Nanobody design against a Flavobacterium DUF892 family protein

The surface this nanobody covers consists of two helical stretches and the short loop between them, with hydrophobic side chains set among polar and acidic ones. The target is a DUF892 family protein from Flavobacterium sp., possibly a single domain of it. All structures and effects on binding described here come from prediction, not from laboratory measurement.

Target sequence: MITTKNNQPNQNKTDNSFQKHIESKNCNAFLDELIDIYNSEKNLNVTLPEMIKNAHDTETEKALTTHLKFTQEHIKRLEDFFVSINQPVN

Starting nanobody: QVQLQESGGGLVQPGGSLRLSCAASGSLSSYSLVGWYRQPPGKQREWVATIDSLGVAIYADSVKGRFAISRDNAKNTVYLQMNDLKPEDTAVYYCNANSVSSESWGQGTQVTVSS

Modelled complex:
């Protein structure tokens, strides 16, 4: 993906670049996918603790706890990424 | 609560590959995580991999790089691709679907890796 100006929400045809508009459109689709993933991870961060509390055996609890740890790390990486392109999500 | 049925197990030589399938009787969309566990002979069941509804997958260290979990939501099926199999991968493999309110287990499929 090519990022030409992630903080140009107008998606206008500024300057004269028909190609720039196309690249911005592809970048927005990529960012939308990342936002969807982020929202799903935020939801797991809420639901996984309840699932862990309800787990019936130690190996399930371990699996859910391990997944929660990776979910939280993934959330932080996504938040850091969005900050780095000047589009914070929180 | 969905019913899960595993298939695809069998006998394979070390270094070989198998693909396990877990077919669900209904939609898996309400389950936060679907996963694979295994029970080696004479040992407790242990976690192998989990995958969420958007395809984010997490693996136990012992299988990382050799196993791949995936899901096909249209077919309500979850897969475990097992490559570079080793004798220590011999186990009954169980599929699990989990949510805040519900948990389902399959009956298991035997995988035997024998030299």
């Amino acid at each position: 993906m090519i990022t030409t100006k992630n903080n140009q929400p107008n998606q206008n045809k500024t300057d004269n670049s028909f190609q720039k508009h196309i690249e911005s459109k592809n970048c927005n689709a990529f960012l939308d996918e990342l936002i969807d993933i982020y929202n799903s991870e935020k939801n797991l961060n809420v639901t996984l603790p309840e699932m862990i509390k309800n787990a019936h055996d130690t190996e399930t609890e371990k699996a859910l706890t391990t997944h929660l740890k990776f979910t939280q790390e993934h959330i932080k990486r996504l938040e850091d990424f969005f900050v780095s392109i000047n589009q914070p999500v929180n | 609560q969905v019913q899960l049925q595993e298939s695809g197990g069998g006998l394979v030589q070390p270094g070989g590959s198998l693909r396990l399938s877990c077919a669900a009787s209904g939609s898996l969309s309400s389950y936060s995580l679907v996963g694979w566990y295994r029970q080696p002979p004479g040992k407790q069941r242990e976690w192998v991999a989990t995958i969420d509804s958007l395809g984010v997958a997490i693996y136990a260290d012992s299988v990382k790089g050799r196993f791949a979990i995936s899901r096909d939501n249209a077919k309500n099926t979850v897969y475990l691709q097992m490559n570079d199999l080793k004798p220590e991968d011999t186990a009954v493999y169980y599929c699990n679907a989990n949510s805040v309110s519900s948990e389902s287990w399959g009956q298991g499929t035997q995988v035997t890796v024998s030299s």

Numbering is sequential along each chain and follows no antibody scheme. Initially, the binder's CDR1 and CDR3 meet the helix around target Met51, while CDR2 reaches from target Ile37 across to His67 and Phe70. The framework lies along target residues Asp57 to Thr66. Each variant is built from and compared with the reference, the best design so far, which at first is the starting nanobody.

Variant 1 combines L33V and T50D. Binder Leu33, in CDR1, rests against target Met51 and His67, and binder Thr50, in CDR2, hydrogen-bonds to that histidine. Per the model, the pair probably lowers affinity. The nanobody adopts a different pose, with Val33 against target Thr66 and Phe70 and Asp50 against Phe70. A shorter hydrophobic side chain or a new charge could each unsettle the original fit.

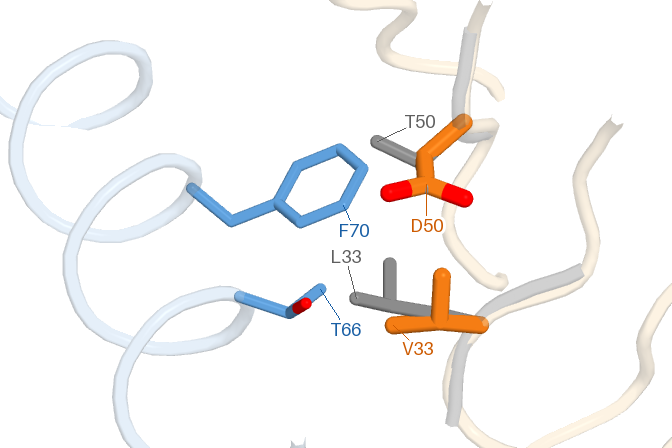
L33V and T50D by target Thr66 and Phe70, with the old binder laid onto the new pose, old side chains gray, new ones orange and target residues blue. Throughout, dashed lines are the polar contacts of just the one model drawn; the text follows the consensus of the predictions, so the two can differ.

Variant 2 carries L33S and V56L. Binder Leu33 contacts target Met51 and His67, while Val56, in CDR2, only grazes target Glu41, His67 and His74. With both in place, predicted binding falls sharply. No reliable pose emerges. Serine gives up hydrophobic surface and leucine adds bulk, and either may be responsible.

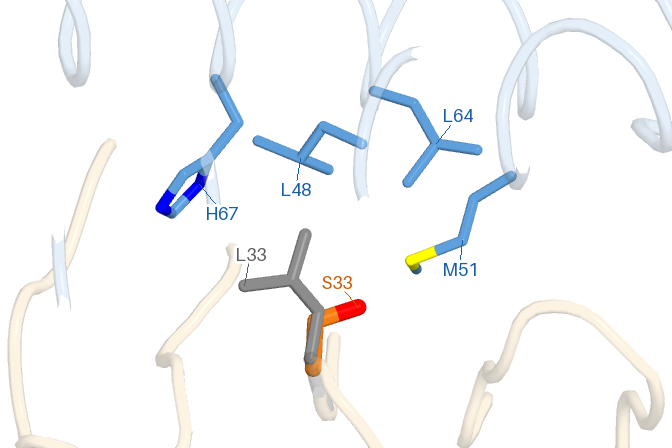
L33S on the reference pose, near target Leu48, Met51, Leu64 and His67.

Variant 3 makes the single replacement I58F in CDR2, where isoleucine lies against target His67 and Phe70. With it introduced, computed affinity drops steeply, and the model cannot place the binder with confidence. Aromatic neighbors might seem to invite another ring, but the site probably suits a compact aliphatic side chain better.

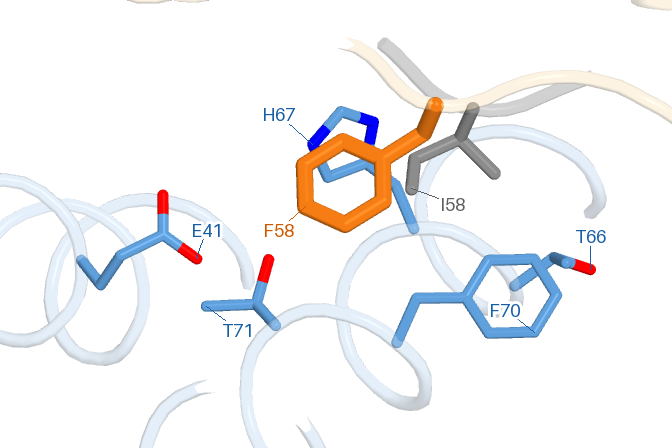
I58F with target Thr66, His67, Phe70 and Thr71.

Variant 4 pairs L33F with N98A. Binder Leu33 and Asn98, the latter in CDR3, both touch target Met51, and Leu33 also meets His67. According to the model, these replacements probably weaken binding greatly. The pose becomes uncertain. The ring may crowd the groove between the helices, or alanine may leave Met51 poorly covered.

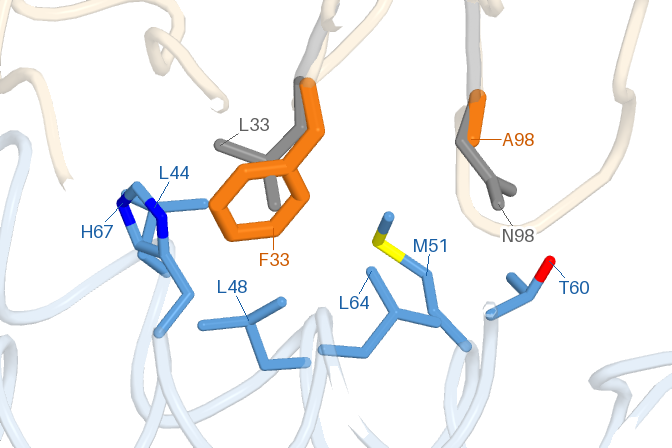
L33F and N98A on the reference pose, near target Leu48, Met51, Leu64 and His67.

Variant 5 introduces D52Y and I58W in CDR2. Binder Asp52 touches target Leu44 and sits near the like charge of Glu41, while Ile58 meets target His67 and Phe70. With these in place, modelled binding falls a long way, and no dependable complex forms. Any benefit from removing the repulsion is presumably outweighed by the bulk of one or both rings.

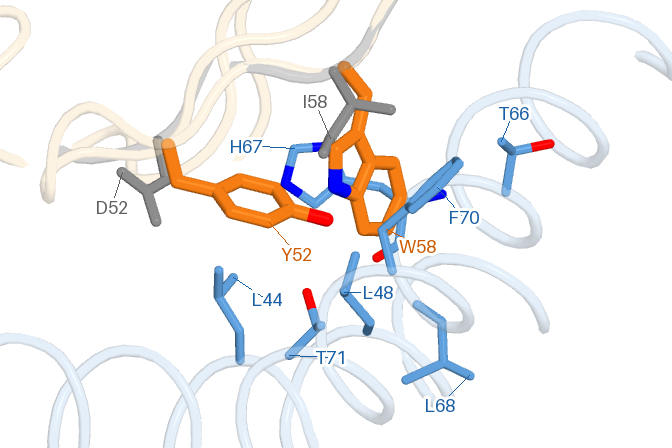
D52Y and I58W on the reference pose, near target Leu44, His67 and Phe70.

Variant 6 carries S32F alone, replacing a CDR1 serine that touches target Met51. With phenylalanine introduced, predicted affinity is much lower. The binder has no well-defined placement. Although methionine often pairs well with aromatics, a broad, rigid ring may not fit against this helix.

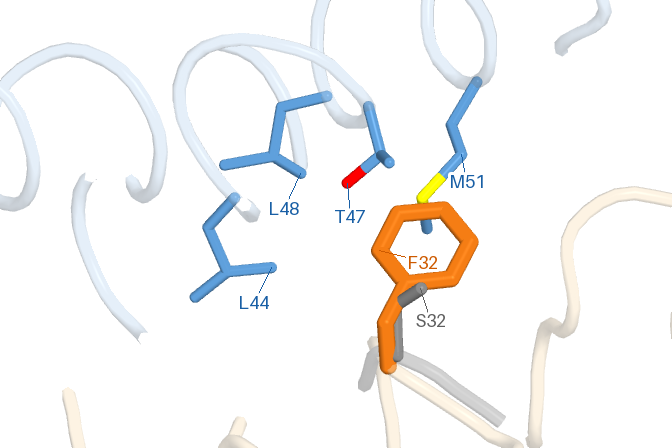
S32F on the reference pose, near target Leu44, Thr47, Leu48 and Met51.

Variant 7 combines T50V and L54I in CDR2. Binder Thr50 hydrogen-bonds to target His67, and Leu54 lies against target Ile37 and Ser40. Per the model, the combination probably reduces affinity. Val50 only brushes target Ala63 and His67, while Ile54 keeps the leucine's partners and adds Glu41. Binder Asp52 now touches and hydrogen-bonds to His67, and Ile58 reaches target Thr66. Losing the threonine hydroxyl is a plausible cost despite these gains, though L54I may contribute.

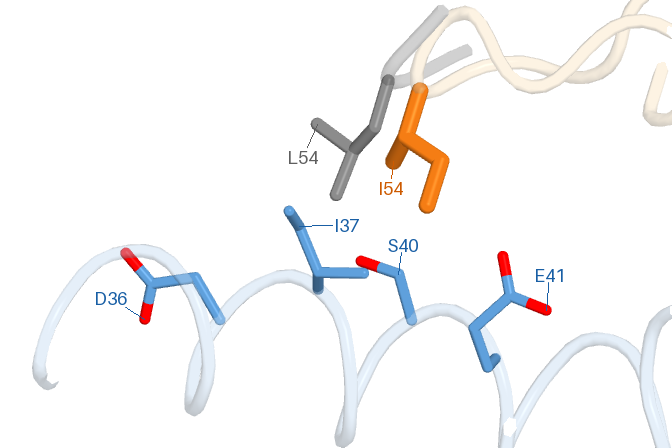
L54I with target Asp36, Ile37, Ser40 and Glu41.

Variant 8 makes the replacement V100N in CDR3. The valine contacts target Thr47 and Glu50 and has a backbone hydrogen bond with Asn54. With asparagine in place, computed binding falls heavily, leaving no trustworthy pose. A backbone bond needs no particular side chain, so the likelier loss is valine's nonpolar contact or its influence on loop shape.

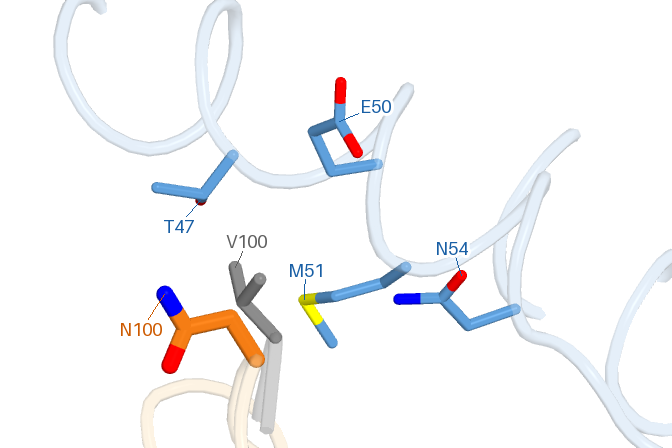
V100N on the reference pose, near target Thr47, Glu50, Met51 and Asn54.

Variant 9 brings together L33R and L54V. Binder Leu33 meets target Met51 and His67, and Leu54 meets target Ile37 and Ser40. With both introduced, predicted affinity declines severely. The model finds no convincing arrangement. Arginine would put a charge in largely hydrophobic surroundings, although the shorter valine could also matter.

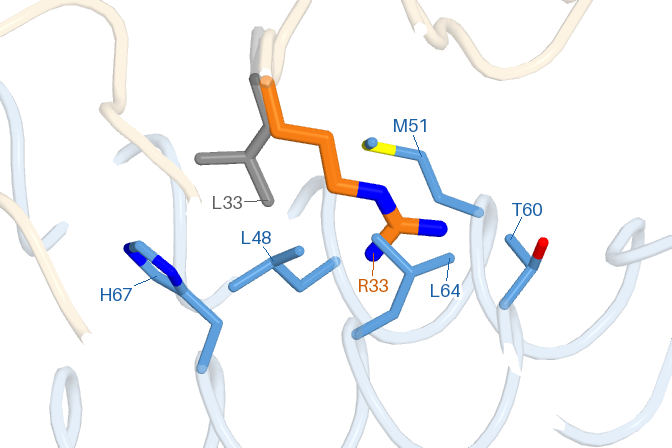
L33R on the reference pose, near target Leu48, Met51, Leu64 and His67.

Variant 10 carries V56S, at the binder valine that lightly touches target Glu41, His67 and His74. The model suggests that it lowers affinity by a wide margin, and the pose is unresolved. Such faint contacts do not explain the loss. Valine's branching next to the backbone may help hold CDR2 in shape.

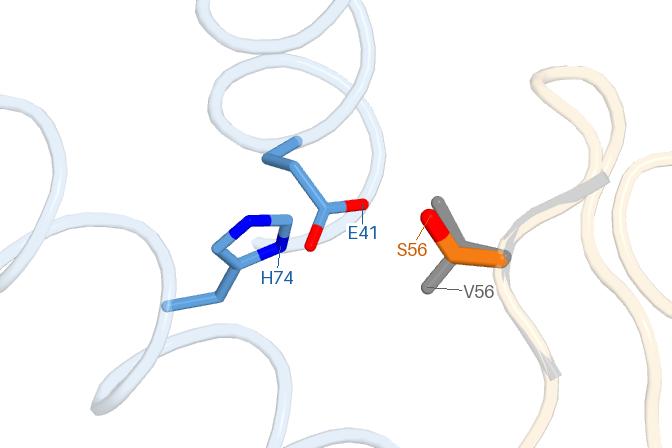
V56S on the reference pose, near target Glu41 and His74.

Variant 11 carries V56T, replacing the same valine at the edge of target Glu41, His67 and His74. With threonine in place, predicted binding rises. Thr56 still only skims the histidines, but its neighbors adjust. Binder Leu33 gains target Ala63, Trp47 gains target Lys62, and Thr50 adds a backbone hydrogen bond with target His67. Binder Asp52 is no longer close to target Glu41, and Leu54 leaves target Ile37. Unlike serine or leucine, threonine keeps valine's shape, which may preserve the loop while its hydroxyl suits the polar surroundings. This variant becomes the reference.

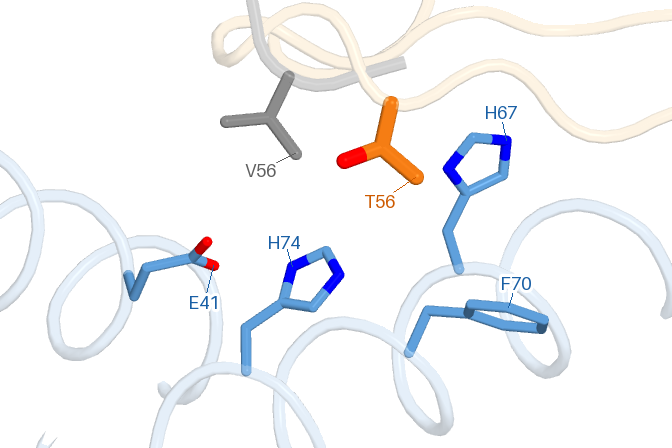
V56T with target Glu41, His67, Phe70 and His74.

Variant 12 makes the replacement S29L in CDR1, where serine has no lasting contact with the target. With leucine introduced, modelled affinity falls markedly, and the binder cannot be placed reliably. The contacts offer no explanation, though an effect on CDR1 conformation is possible.

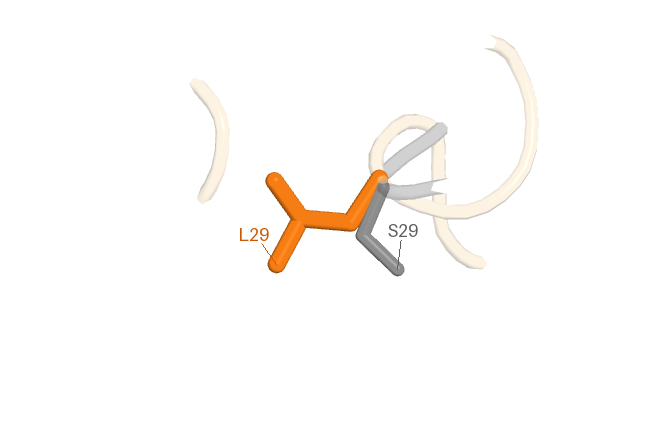
S29L on the reference pose, with no target residue near enough to draw.

Variant 13 pairs S99G and E103Q in CDR3. Binder Ser99 grazes target Met51, and Glu103 hydrogen-bonds to His56 in the target's loop. Per the model, the pair probably costs a great deal of affinity. No clear pose remains. Glycine may loosen CDR3, or removing the negative charge may matter, and the two effects cannot be separated.

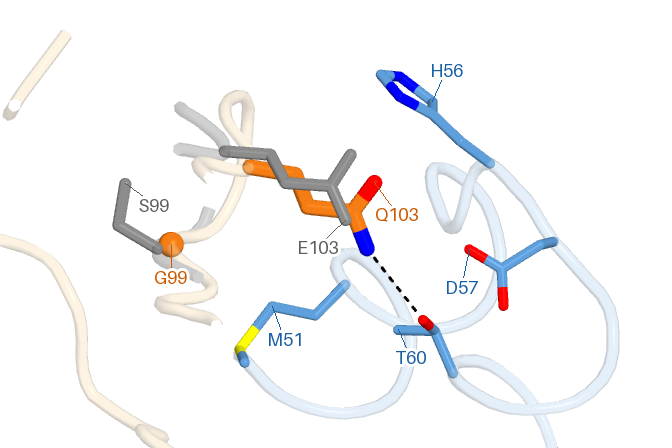
S99G and E103Q with target Met51, His56, Asp57 and Thr60.

Variant 14 combines N98I and E103D. Binder Asn98 touches target Met51, and Glu103 has its hydrogen bond to target His56. With both in place, computed binding rises. Ile98 contacts target Met51, Thr60 and Leu64, while the shorter Asp103 has no steady partner. The added hydrophobic contact is the likelier source of the gain, though neither replacement is tested alone, and the His56 bond appears dispensable. Both carry forward into the new reference.

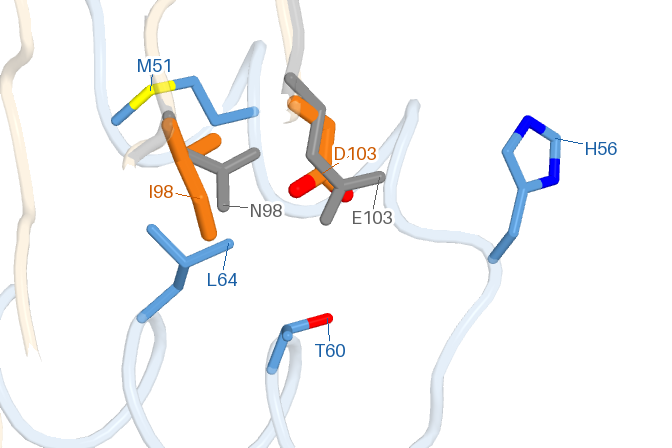
N98I and E103D with target Met51, His56, Thr60 and Leu64.

Variant 15 carries L33R by itself. In the current reference, binder Leu33 sits against target Ala63, Leu64 and His67. With arginine introduced, predicted affinity drops sharply, and the model settles on no credible complex. Here the loss belongs to arginine alone, probably because a long, charged side chain is hard to bury between these helices.

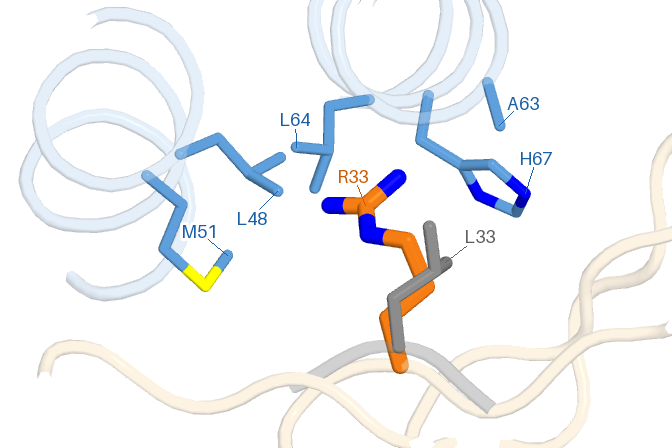
L33R on the reference pose, near target Met51, Ala63, Leu64 and His67.

Variant 16 introduces S32Q and L33I. Binder Ser32 touches target Met51, and Leu33 meets target Ala63, Leu64 and His67. Per the model, the pair probably boosts affinity. Gln32 reaches target Leu44 as well as Met51, and Ile33 spans both helices through target Leu48, Met51, Leu64 and His67. Framework Glu46 and Trp47 gain contact with target Glu59. However, binder Ile98 loses target Thr60 and Leu64, Trp105 loses Thr60, and Asp52 is again near target Glu41. Better filling of the groove seems to outweigh these costs, with the credit undivided between the replacements. This variant is the new reference.

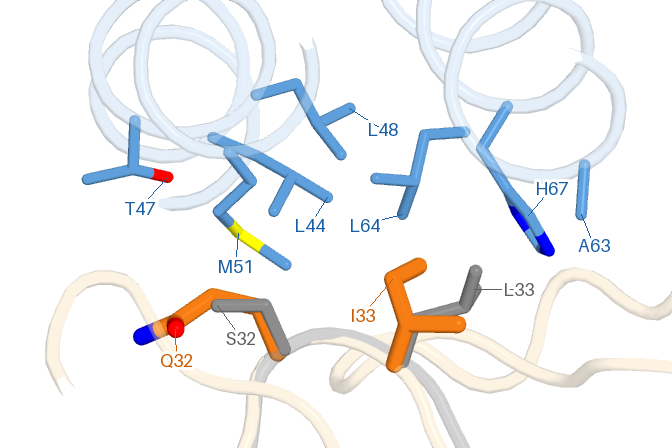
S32Q and L33I with target Leu44, Leu48, Met51, Leu64 and His67.

Variant 17 pairs I58F with S99D. Binder Ile58 now lies against target Thr66, His67 and Phe70, and Ser99 skims target Met51. With these in place, predicted binding falls steeply. Phe58 keeps His67 and Phe70 but loses Thr66, while Asp99 remains marginal at Met51. Binder Gln32 gains contact and a hydrogen bond with target Thr47, and Asp52 meets target His67, but Thr56 loses target His74. A poorly fitting ring would agree with variant 3, although the added charge may also hurt.

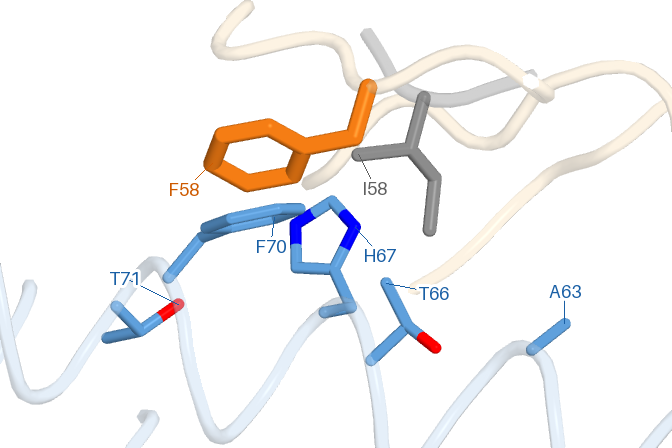
I58F with target Ala63, Thr66, His67 and Phe70.

Variant 18 combines T50L and D52E. Binder Thr50 holds target His67 through close contact and both side-chain and backbone hydrogen bonds, while Asp52 touches target Leu44 near Glu41. With both introduced, computed affinity is far lower. No pose is predicted with confidence. Leucine removes the hydroxyl and adds bulk, and glutamate may carry its charge closer to Glu41, so either could be the cause.

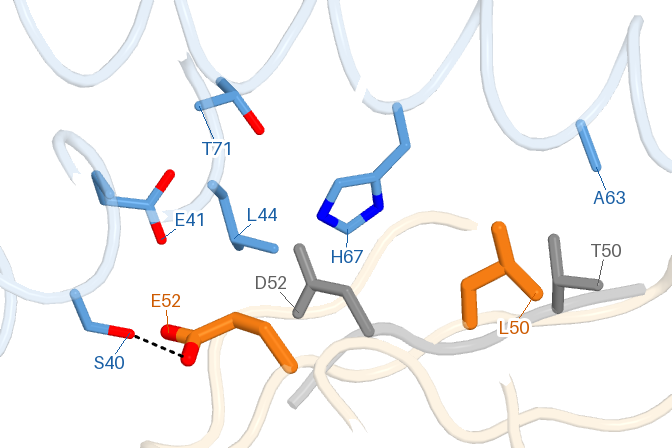
T50L and D52E on the reference pose, near target Glu41, Leu44 and His67.

Variant 19 carries Q32I and I58V. Binder Gln32 contacts target Leu44 and Met51, and Ile58 contacts target Thr66, His67 and Phe70. Per the model, the pair probably leaves affinity about the same. Val58 retains the isoleucine's partners, whereas Ile32 keeps only Met51 and Ile33 loses it. Binder Asp52 shifts from target Glu41 and Leu44 to His67. Both replacements seem tolerated, though opposing effects could cancel. The reference is unchanged.

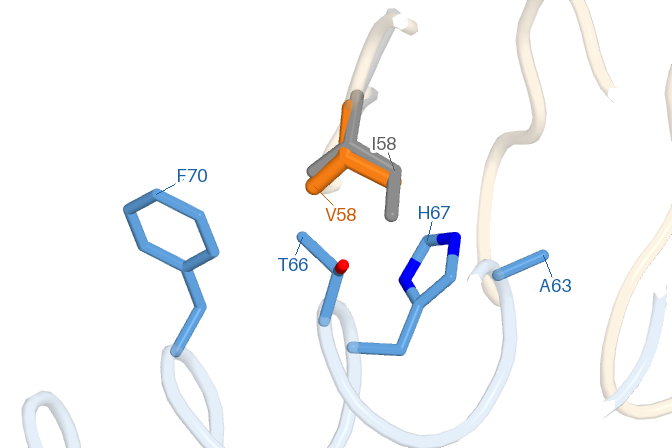
I58V with target Ala63, Thr66, His67 and Phe70.

The best design overall is variant 16, which carries S32Q, L33I, V56T, N98I and E103D. It has a confidently modelled interface and is predicted to bind far better than the starting nanobody.

Final nanobody: QVQLQESGGGLVQPGGSLRLSCAASGSLSSYQIVGWYRQPPGKQREWVATIDSLGTAIYADSVKGRFAISRDNAKNTVYLQMNDLKPEDTAVYYCNAISVSSDSWGQGTQVTVSS

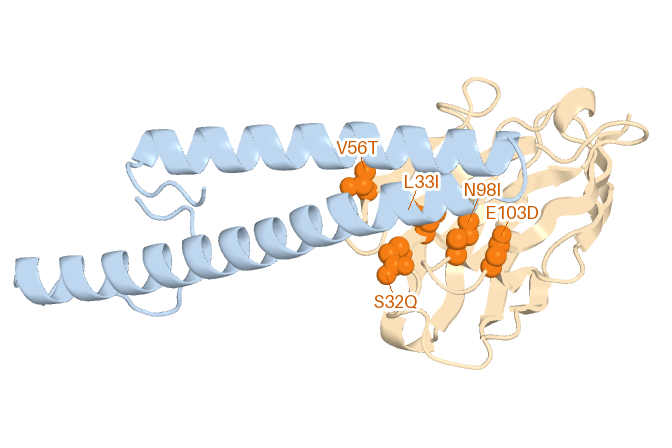
The final complex, with the target pale blue, the binder pale orange and the side chains that differ from the start as orange spheres.

The predictions favor a binder that fills the groove formed by target Leu48, Met51, Leu64 and His67 with a medium-sized aliphatic side chain at position 33, isoleucine in the best design. Binder Gln32, Ile98 and Val100 complete the cover over Met51. At target His67, they favor keeping the hydrogen-bonding Thr50, with isoleucine or valine at binder position 58 against target Thr66 and Phe70. Position 56 does best with threonine, which is both branched and polar. The framework contributes a salt bridge from Arg45 to target Asp57 and the contacts of Trp47 along target Glu59 to Thr66, though neither residue is varied here.

The predictions argue against aromatic rings at binder positions 32 and 58, arginine at 33, asparagine at 100, serine at 56, and leucine at 29 despite its distance from the target. Serine or phenylalanine at 33, leucine at 56, and the replacements tried at 50, 52, 54 and 99 also call for caution, but appear only in pairs. Overall, the modelled surface prefers close-fitting, moderately sized side chains to added bulk or buried charge.